Student: The target is citrate lyase subunit beta-like protein from Burkholderiales.

Target sequence: MTTTAIARSYLFVPANRPERFAKAHASGADRVILDLEDAVSEGDKDRARQLLADYLAAGGTGLVRINATQTRWFEDDVRACLKPGVQGVVLPKAESAAQIAEVVRHLPPEVKVLPLIETAAGMTNVAEIAAAPGVERLIFGTVDFRTELGIEGDDQELLFFRSMLVLASRAAGIAAPVDGVTVSISDVDELRAASTRGRRLGFGAKLCIHPAQVAEVNTAYRPTEAQLAWAQRVIDGAKSSSGAFQLDGEMVDAPVIARAADLLRQAGRATS

Starting minibinder: SLEEIVEEFLEIIENTEEGEIEEELKEKFPDYFGNSLLIVISDFYWWRSNDDYDDEEREKAVEDIENFLQEYYEKNQ

Predicted starting complex, target first:
């Protein structure tokens, strides 16, 4: 079982720009998405796939955003993800559990899918997508979603849809979803406000399109002091008890202990 | 023409403040605007505004933008 539920930042980098991969990993992003899809023109997708394959063969790591299931690049893209170092597959324009199953069929069982919900059909079907076997986490593709639906705003205009993603993720028992990009690189206040909004709505992470956004996103999704204090008490209580116990009137069992350990590890603390 | 569109597009991204680029492009070229192009533009903007990057990196970014604009131009005929 991966612990990607504690990843806070997901940084896109075009797969046809391998000279940028080291910079992307050095940005502090918890995950890097090597992109074969929208960041790469159609005429360059085959070359980008070869550059990605070379990177993976050299020991490189990352998530890979493949092209959608109905495109001519889909099978070759998924096949390139059979290399060691692939941490997961981002599926753009995810609209059905059947599409998830098609991707999963090609992958080793430990490599999970992160469906990108960016269409009206995908949002309508989000509960079945979230519950599909092999799904790790939903990602909200806000820019494409707004374009398809004719929505001009990125804040209150998307509240209903953001809440749907949080609800579907919780109901399916998968990690909290990943919020969409903030397109401005230089406006730190906008980035901070968007990151805080997502956290308050129950998102667990955010997409980044530029290394300069990573630190603010990581800060916004970092466990709070209260969460860390609670997690430490859970771990301390687990060392004093042989089995389930109560903390603040609540049952503490194996899943709660695992969550507390994940929070402490995310903050760089030992689980002692 | 496509050449004129590319030249005007590049002039906007090179000479406009980063926070205003999206609005300028939407106003001038509403038919060519999309989120994949925004991702490429943000990458180009990073290279342009950082003195650590050279003319070769800029040329690669310009080539990517030209390829995207050509593909969008052909699709939206």
């Amino acid at each position: 079982m991966t612990t990607t539920a504690i990843a806070r930042s997901y940084l896109f980098v075009p797969a046809n720009r391998p000279e940028r991969f080291a910079k992307a990993h050095a940005s502090g992003a918890d995950r890097v998405i090597l992109d074969l899809e929208d960041a790469v023109s159609e005429g360059d997708k085959d070359r980008a796939r070869q550059l990605l394959a070379d990177y993976l063969a050299a020991g490189g790591t990352g998530l890979v955003r493949i092209n959608a299931t109905q495109t001519r690049w889909f099978e070759d893209d998924v096949r390139a993800c059979l290399k060691p170092g692939v941490q997961g597959v981002v599926l753009p324009k995810a609209e059905s559990a059947a599409q998830i199953a098609e991707v999963v069929r090609h992958l080793p069982p430990e490599v999970k899918v992160l469906p990108l919900i960016e269409t009206a059909a995908g949002m309508t079907n989000v509960a079945e997508i979230a519950a599909a076997p092999g799904v790790e986490r939903l990602i909200f593709g806000t820019v494409d979603f707004r374009t398809e639906l004719g929505i001009e705003g990125d804040d209150q205009e998307l509240l209903f849809f953001r809440s749907m993603l949080v609800l579907a993720s919780r109901a399916a028992g998968i990690a909290a979803p990943v919020d969409g990009v903030t397109v401005s690189i230089s406006d730190v206040d906008e980035l901070r406000a968007a990151s805080t909004r997502g956290r308050r709505l129950g998102f667990g992470a955010k997409l980044c399109i530029h290394p300069a956004q990573v630190a603010e996103v990581n800060t916004a999704y970092r466990p709070t002091e209260a969460q860390l204090a609670w997690a430490q008490r859970v771990i301390d209580g687990a060392k004093s008890s042989s089995g389930a116990f109560q903390l603040d009137g609540e049952m503490v069992d194996a899943p709660v202990i695992a969550r507390a350990a994940d929070l402490l590890r995310q903050a760089g603390r030992a689980t002692s | 023409s496509l050449e004129e569109i590319v030249e005007e597009f590049l002039e906007i991204i090179e000479n406009t403040e980063e926070g205003e680029i999206e609005e300028e492009l939407k106003e001038k070229f509403p038919d060519y605007f999309g989120n994949s192009l925004l991702i490429v533009i943000s990458d180009f903007y990073w290279w342009r505004s950082n003195d650590d990057y050279d003319d070769e990196e800029r040329e690669k970014a310009v080539e990517d933008i030209e390829n995207f604009l050509q593909e969008y131009y052909e699709k939206n005929q």

Tutor: Every structure and outcome here is a computational prediction, not a measurement.

Student: What does D43->A + W46->N + E71->Q do to the binder?

Tutor: D43 forms salt bridges with target R17 and R20, W46 rests against target H210, and E71 hydrogen-bonds to the backbone of target E42 and G43. Predicted binding is essentially unchanged, so the starting design remains the template. A43 loses the bridges, N46 still meets H210, and Q71 keeps the bond to E42. Removing the repulsion between E71 and E42 may offset the losses.

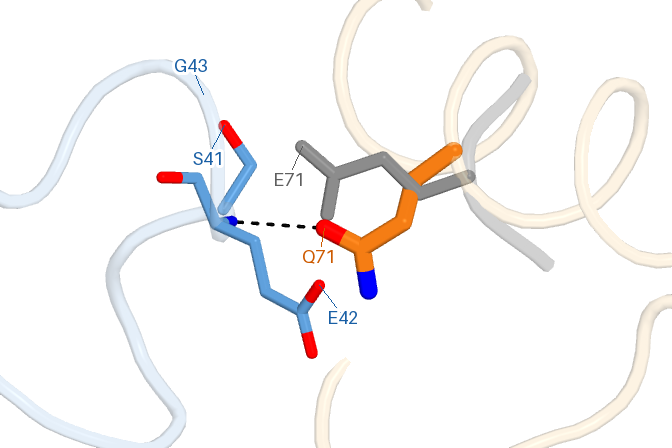
Binder change E71->Q beside target S41, E42 and G43, with the old side chain gray, the new one orange and target residues blue. The close-ups each come from a single predicted structure, whose polar contacts are dashed; only those that persist from model to model count as bonds in the text.

Student: And E22->D + N35->K + D64->E?

Tutor: E22 touches target V183, N35 touches target V143, and D64 pairs with target R17. The mutant is predicted to bind worse. Its placement is too uncertain to read new contacts or blame any one change.

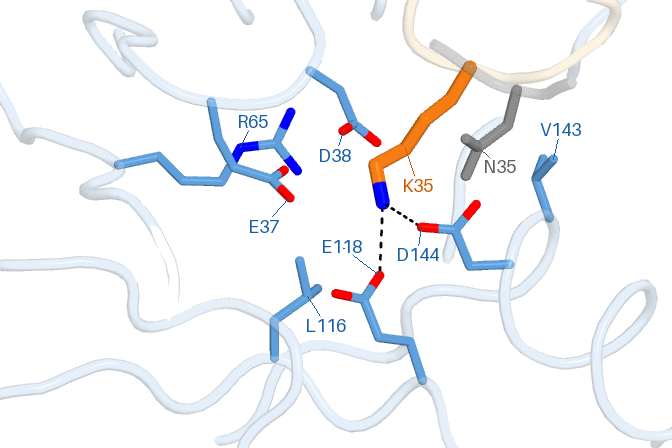
Binder change N35->K among target E37, D38, R65, E118, V143 and D144.

Student: What about N35->G + S36->D + E57->D?

Tutor: N35 meets target V143, S36 lies against target D38, and E57 bridges to target R17 and R20. This combination is expected to reduce affinity. No reliable pose emerges, so repulsion between the new aspartate at 36 and target D38 is only a guess.

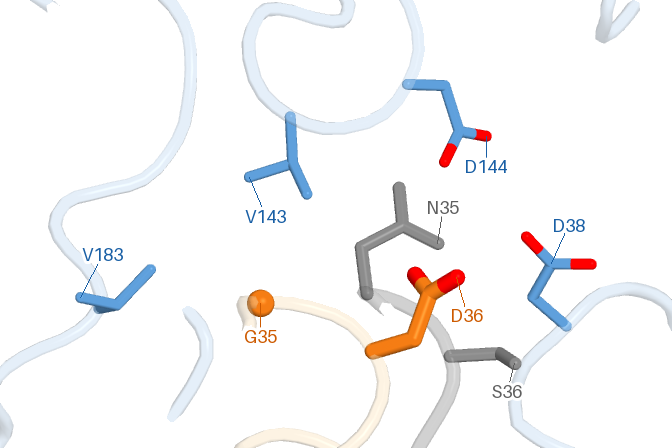
Binder changes S36->D and N35->G near target D38, V143, D144 and V183.

Student: Suppose the only change is F68->I.

Tutor: The F68 ring covers the target loop from D38 to S41. The mutant is about level by the score, and the template stays. Its pose is doubtful, however, so I cannot say that isoleucine fills the same space.

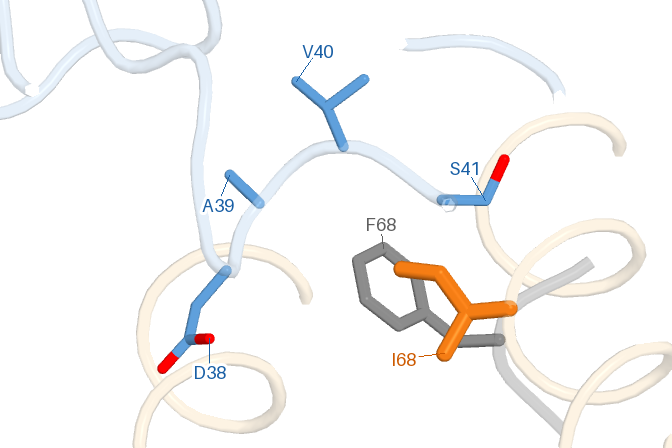
Binder change F68->I beside target D38, A39, V40 and S41.

Student: How does I39->L + W46->N + N67->K fare?

Tutor: I39 contacts target A39, W46 contacts target H210, and N67 only grazes target S41. The mutant is predicted to bind better and becomes the template. L39 keeps the A39 contact, N46 hydrogen-bonds to H210, and K67 forms a salt bridge with target D44, despite target R47 nearby. The new polar pairings plausibly help, though no single change can take the credit.

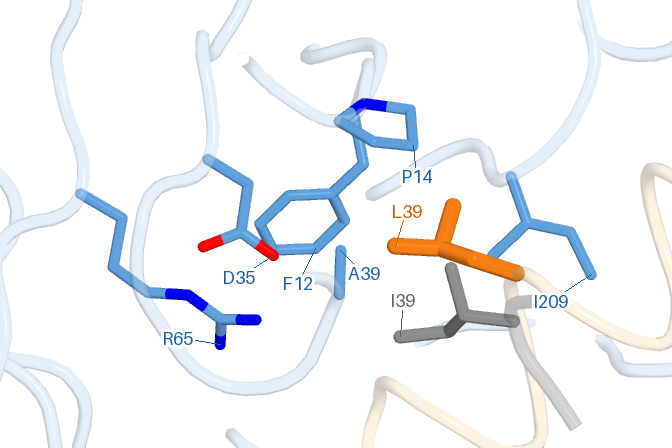
Binder change I39->L near target F12, P14, A39 and I209.

Student: What happens with D43->H on that template?

Tutor: D43 pairs with both target R17 and R20. The change is predicted to weaken binding. H43 leans on target P14, and both bridges disappear. A mostly neutral ring probably suits these arginines less than a carboxylate does. Since alanine was tolerated earlier alongside other changes, bulk may matter as well as charge.

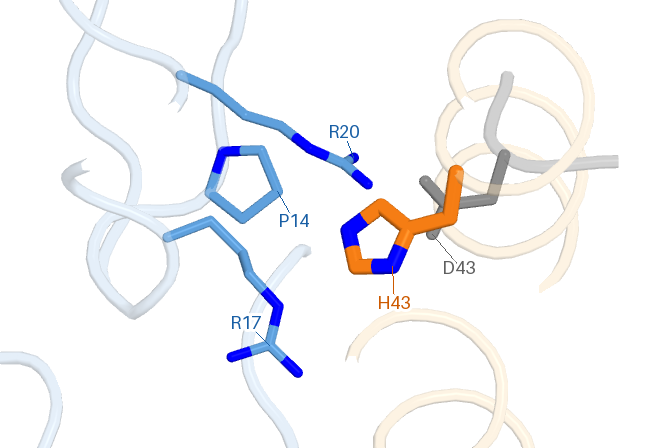
Binder change D43->H near target P14, R17 and R20.

Student: And N35->E + L38->V + W47->T?

Tutor: N35 just brushes target D38 and D144, L38 sits against target V143, V181 and I209, and W47 has no consistent partner in this template. The mutant is expected to be a stronger binder, so all three changes are carried forward. E35 forms a salt bridge with target R65 and a backbone hydrogen bond to D144. V38 meets target V143 and V183, while T47 skims target R17 and R20. Reaching R65 may outweigh the repulsion E35 faces from target E37, D38, E118 and D144, but its contribution is not isolated.

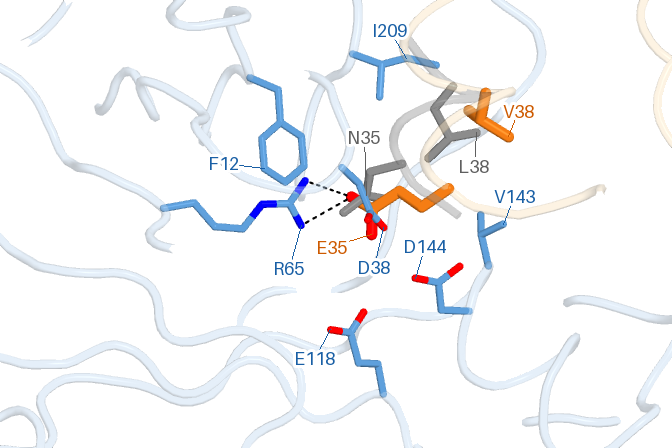
Binder changes N35->E and L38->V among target D38, R65, E118, V143, D144 and I209.

Student: What comes of E35->Y + S36->R + K60->H?

Tutor: E35 holds target R65, S36 hydrogen-bonds to target D38, and K60 lies along target R17 while pairing with target E19. The mutant is far inferior by the score. Y35 finds nonpolar neighbors, including target F12 and I209, but loses the R65 bridge. R36 touches D38 without the serine's hydrogen bonds, and H60 keeps only R17. The extra packing apparently cannot replace the lost polar contacts.

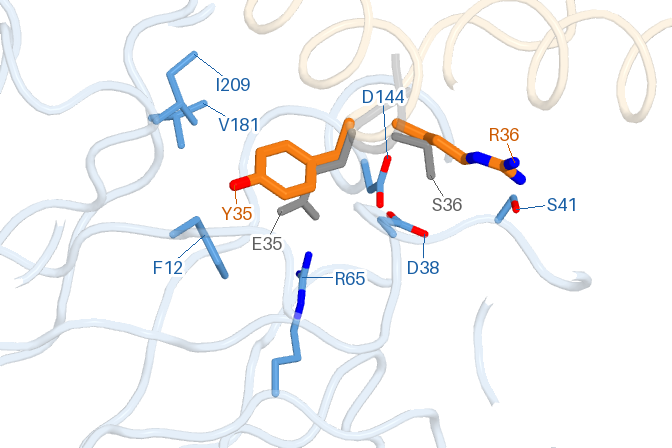
Binder changes E35->Y and S36->R near target F12, D38, S41, R65 and I209.

Student: How about Y53->N + E57->D + F68->W?

Tutor: Y53 lies against target R20 and K23, E57 sits beside target R17 and E19, and F68 covers target A39, V40 and S41. This mutant is expected to be a much weaker binder. N53 loses contact and W68 scarcely reaches S41, although D57 gains bridges to R17 and R20. Losing two aromatic contacts probably costs more than those bridges return.

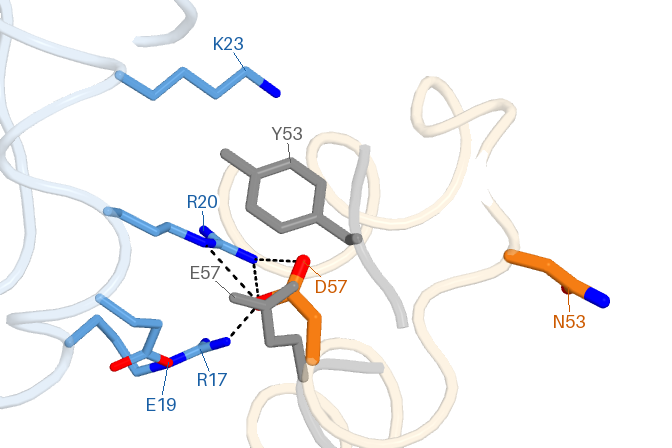
Binder changes E57->D and Y53->N near target R17, E19, R20 and K23.

Student: What do the predictions say of E22->Y + L39->M + K67->N?

Tutor: E22 now pairs with target R146, L39 nestles among target F12, D38, A39 and I209, and K67 pairs with target D44. Together the changes are predicted to weaken binding. Y22 has no lasting partner, M39 keeps only F12 and A39, and N67 merely grazes target S41. Either lost salt bridge, or the looser packing, could be responsible.

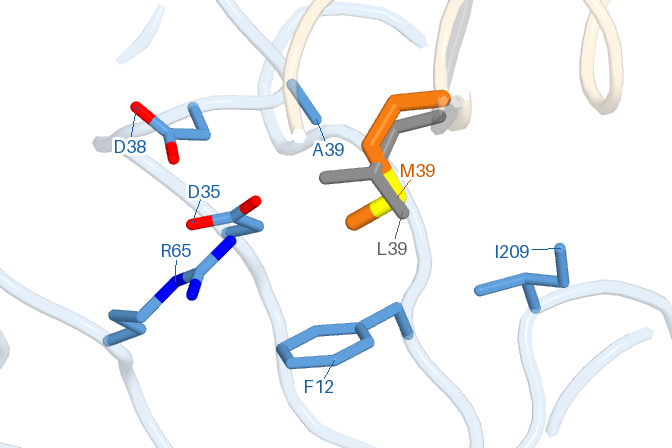
Binder change L39->M near target F12, D38, A39 and I209.

Student: And F33->Q by itself?

Tutor: F33, in a binder loop, makes only glancing contact with target V143 and T147. The change is expected to reduce affinity. Q33 still brushes T147, so direct contacts explain little. Elsewhere, binder E18, E22 and S36 lose polar links to target S184, R146 and D38, respectively, suggesting that the ring helps position the neighboring helices.

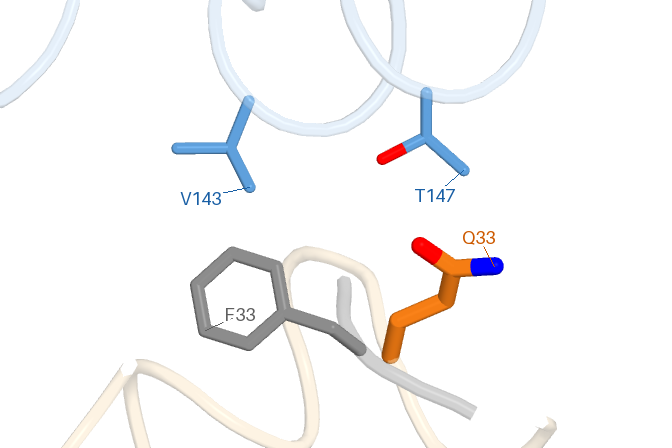
Binder change F33->Q beside target V143 and T147.

Student: What does K60->L do?

Tutor: K60 runs along target R17 and forms a salt bridge with target E19. The change is predicted to strengthen binding, and this mutant becomes the template. L60 keeps the R17 contact without the bridge. Binder N46 gains target P211, while binder D43 lets go of R17. Leucine may cover the arginine's hydrocarbon stem without putting a positive charge beside it, and an exposed salt bridge is often worth little.

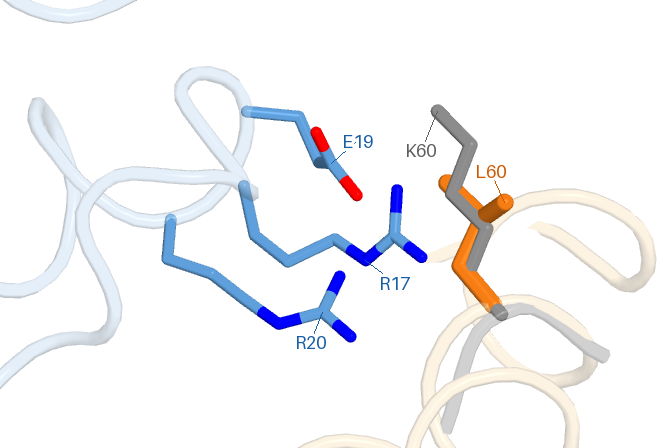
Binder change K60->L near target R17, E19 and R20.

Student: What about E18->S + G19->N + N50->D?

Tutor: E18 hydrogen-bonds to target S184 and S186 and to the backbone of target I185 and S186. G19 has no regular partner, and N50 touches target K23. The mutant is predicted to bind much worse. S18 bonds only to S186, N19 hardly meets that loop, and D50 loses K23 despite its opposite charge. Serine is probably too short to sustain the glutamate's network, though the other changes may share the blame.

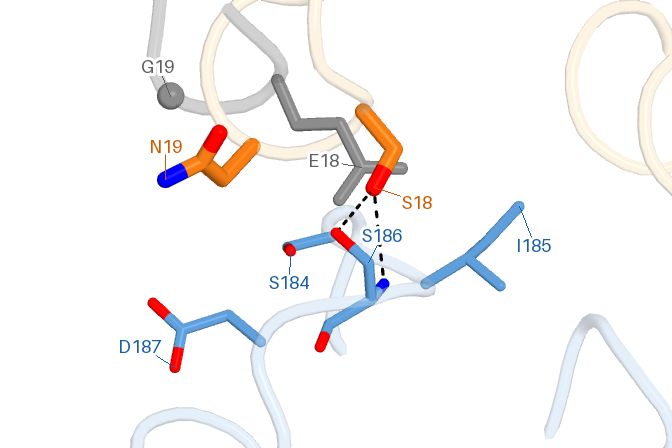
Binder changes E18->S and G19->N beside target S184, I185, S186 and D187.

Student: How does D43->H fare on the present template?

Tutor: Here D43 bridges only to target R20. The mutant is expected to be a far weaker binder. H43 touches R20 without pairing charges, and binder E18 and D64 lose hydrogen bonds to target S184 and N16. The ring may both remove an attraction and nudge the binder out of position.

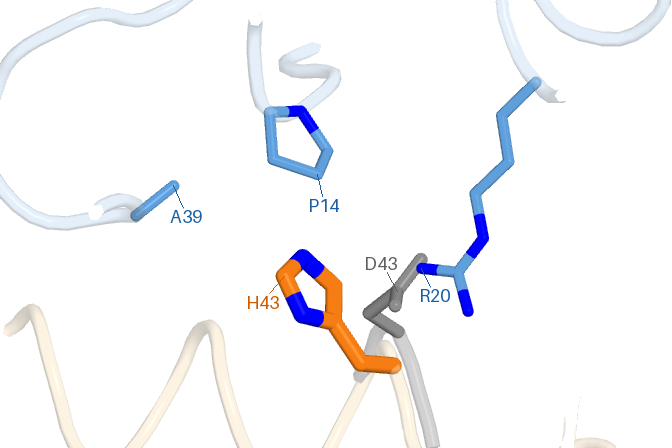
Binder change D43->H near target P14, R20 and A39.

Student: And within E27->K + D43->H + N50->D?

Tutor: E27 makes no sustained target contact, D43 pairs with target R20, and N50 touches target K23. The mutant is markedly inferior by the score. K27 and D50 find no partner, while H43 meets target P14 and hydrogen-bonds to R20. Histidine alone already gives a large predicted drop, so it could account for this one.

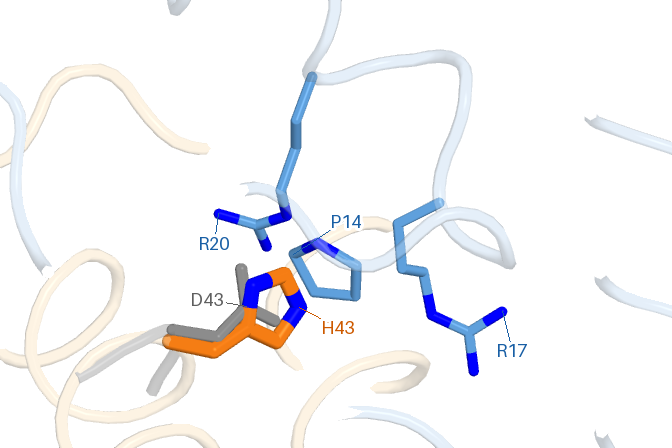
Binder change D43->H beside target P14, R17 and R20.

Student: What happens with Y53->S?

Tutor: Y53, in a binder loop, rests against target R20 and K23. The change is expected to reduce affinity sharply. S53 reaches neither, and binder D52 also loses K23. An aromatic face suits long, positively charged side chains, and both serine here and asparagine earlier seem too small to replace it.

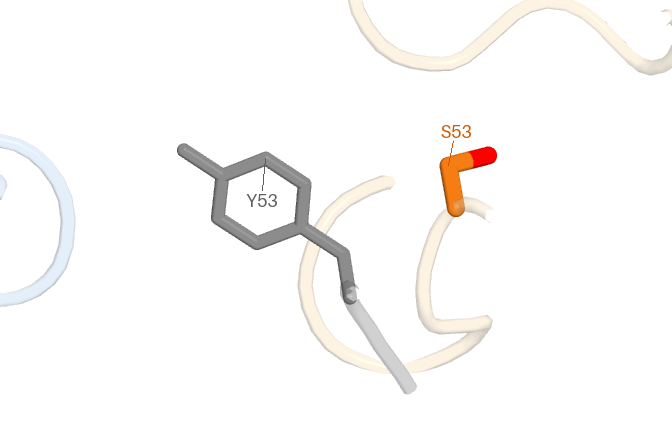
Binder change Y53->S, with the old binder laid onto the new pose and no target residue close enough to draw.

Student: Which design is best overall?

Tutor: The template completed by K60->L. It carries N35->E + L38->V + I39->L + W46->N + W47->T + K60->L + N67->K, has a confidently modelled interface, and is predicted to bind far better than the start.

Final sequence: SLEEIVEEFLEIIENTEEGEIEEELKEKFPDYFGESLVLVISDFYNTRSNDDYDDEERELAVEDIEKFLQEYYEKNQ

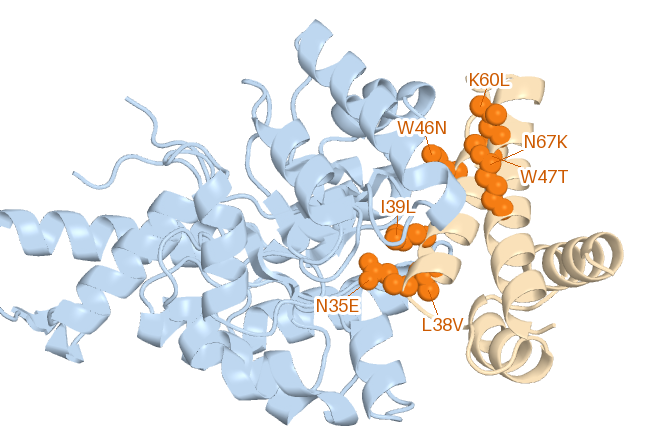
The whole final complex, with the target pale blue, the binder pale orange and side chains that differ from the start as orange spheres.

Student: So what does this target want from a binder?

Tutor: Single changes give the clearest guidance. The predictions favor a tyrosine at binder position 53 against target R20 and K23, an aspartate at 43 facing R20, a leucine at 60 along target R17, and a phenylalanine at 33, perhaps as structural support.

With less certainty, they favor binder glutamates at 18 for the target's S184 to S186 loop, at 22 for target R146 and at 35 for target R65. Binder S36 and N46 offer small polar groups to target D38 and H210, while binder D64 and K67 complement target R17 and D44. Compact aliphatic side chains at binder 38 and 39 suit the patch of target F12, V143 and I209, and binder F68 covers target A39 to S41.

The predictions argue against histidine at 43, small polar residues at 53 and glutamine at 33, and more tentatively against shortening 18 or adding bulk at 35 and 36.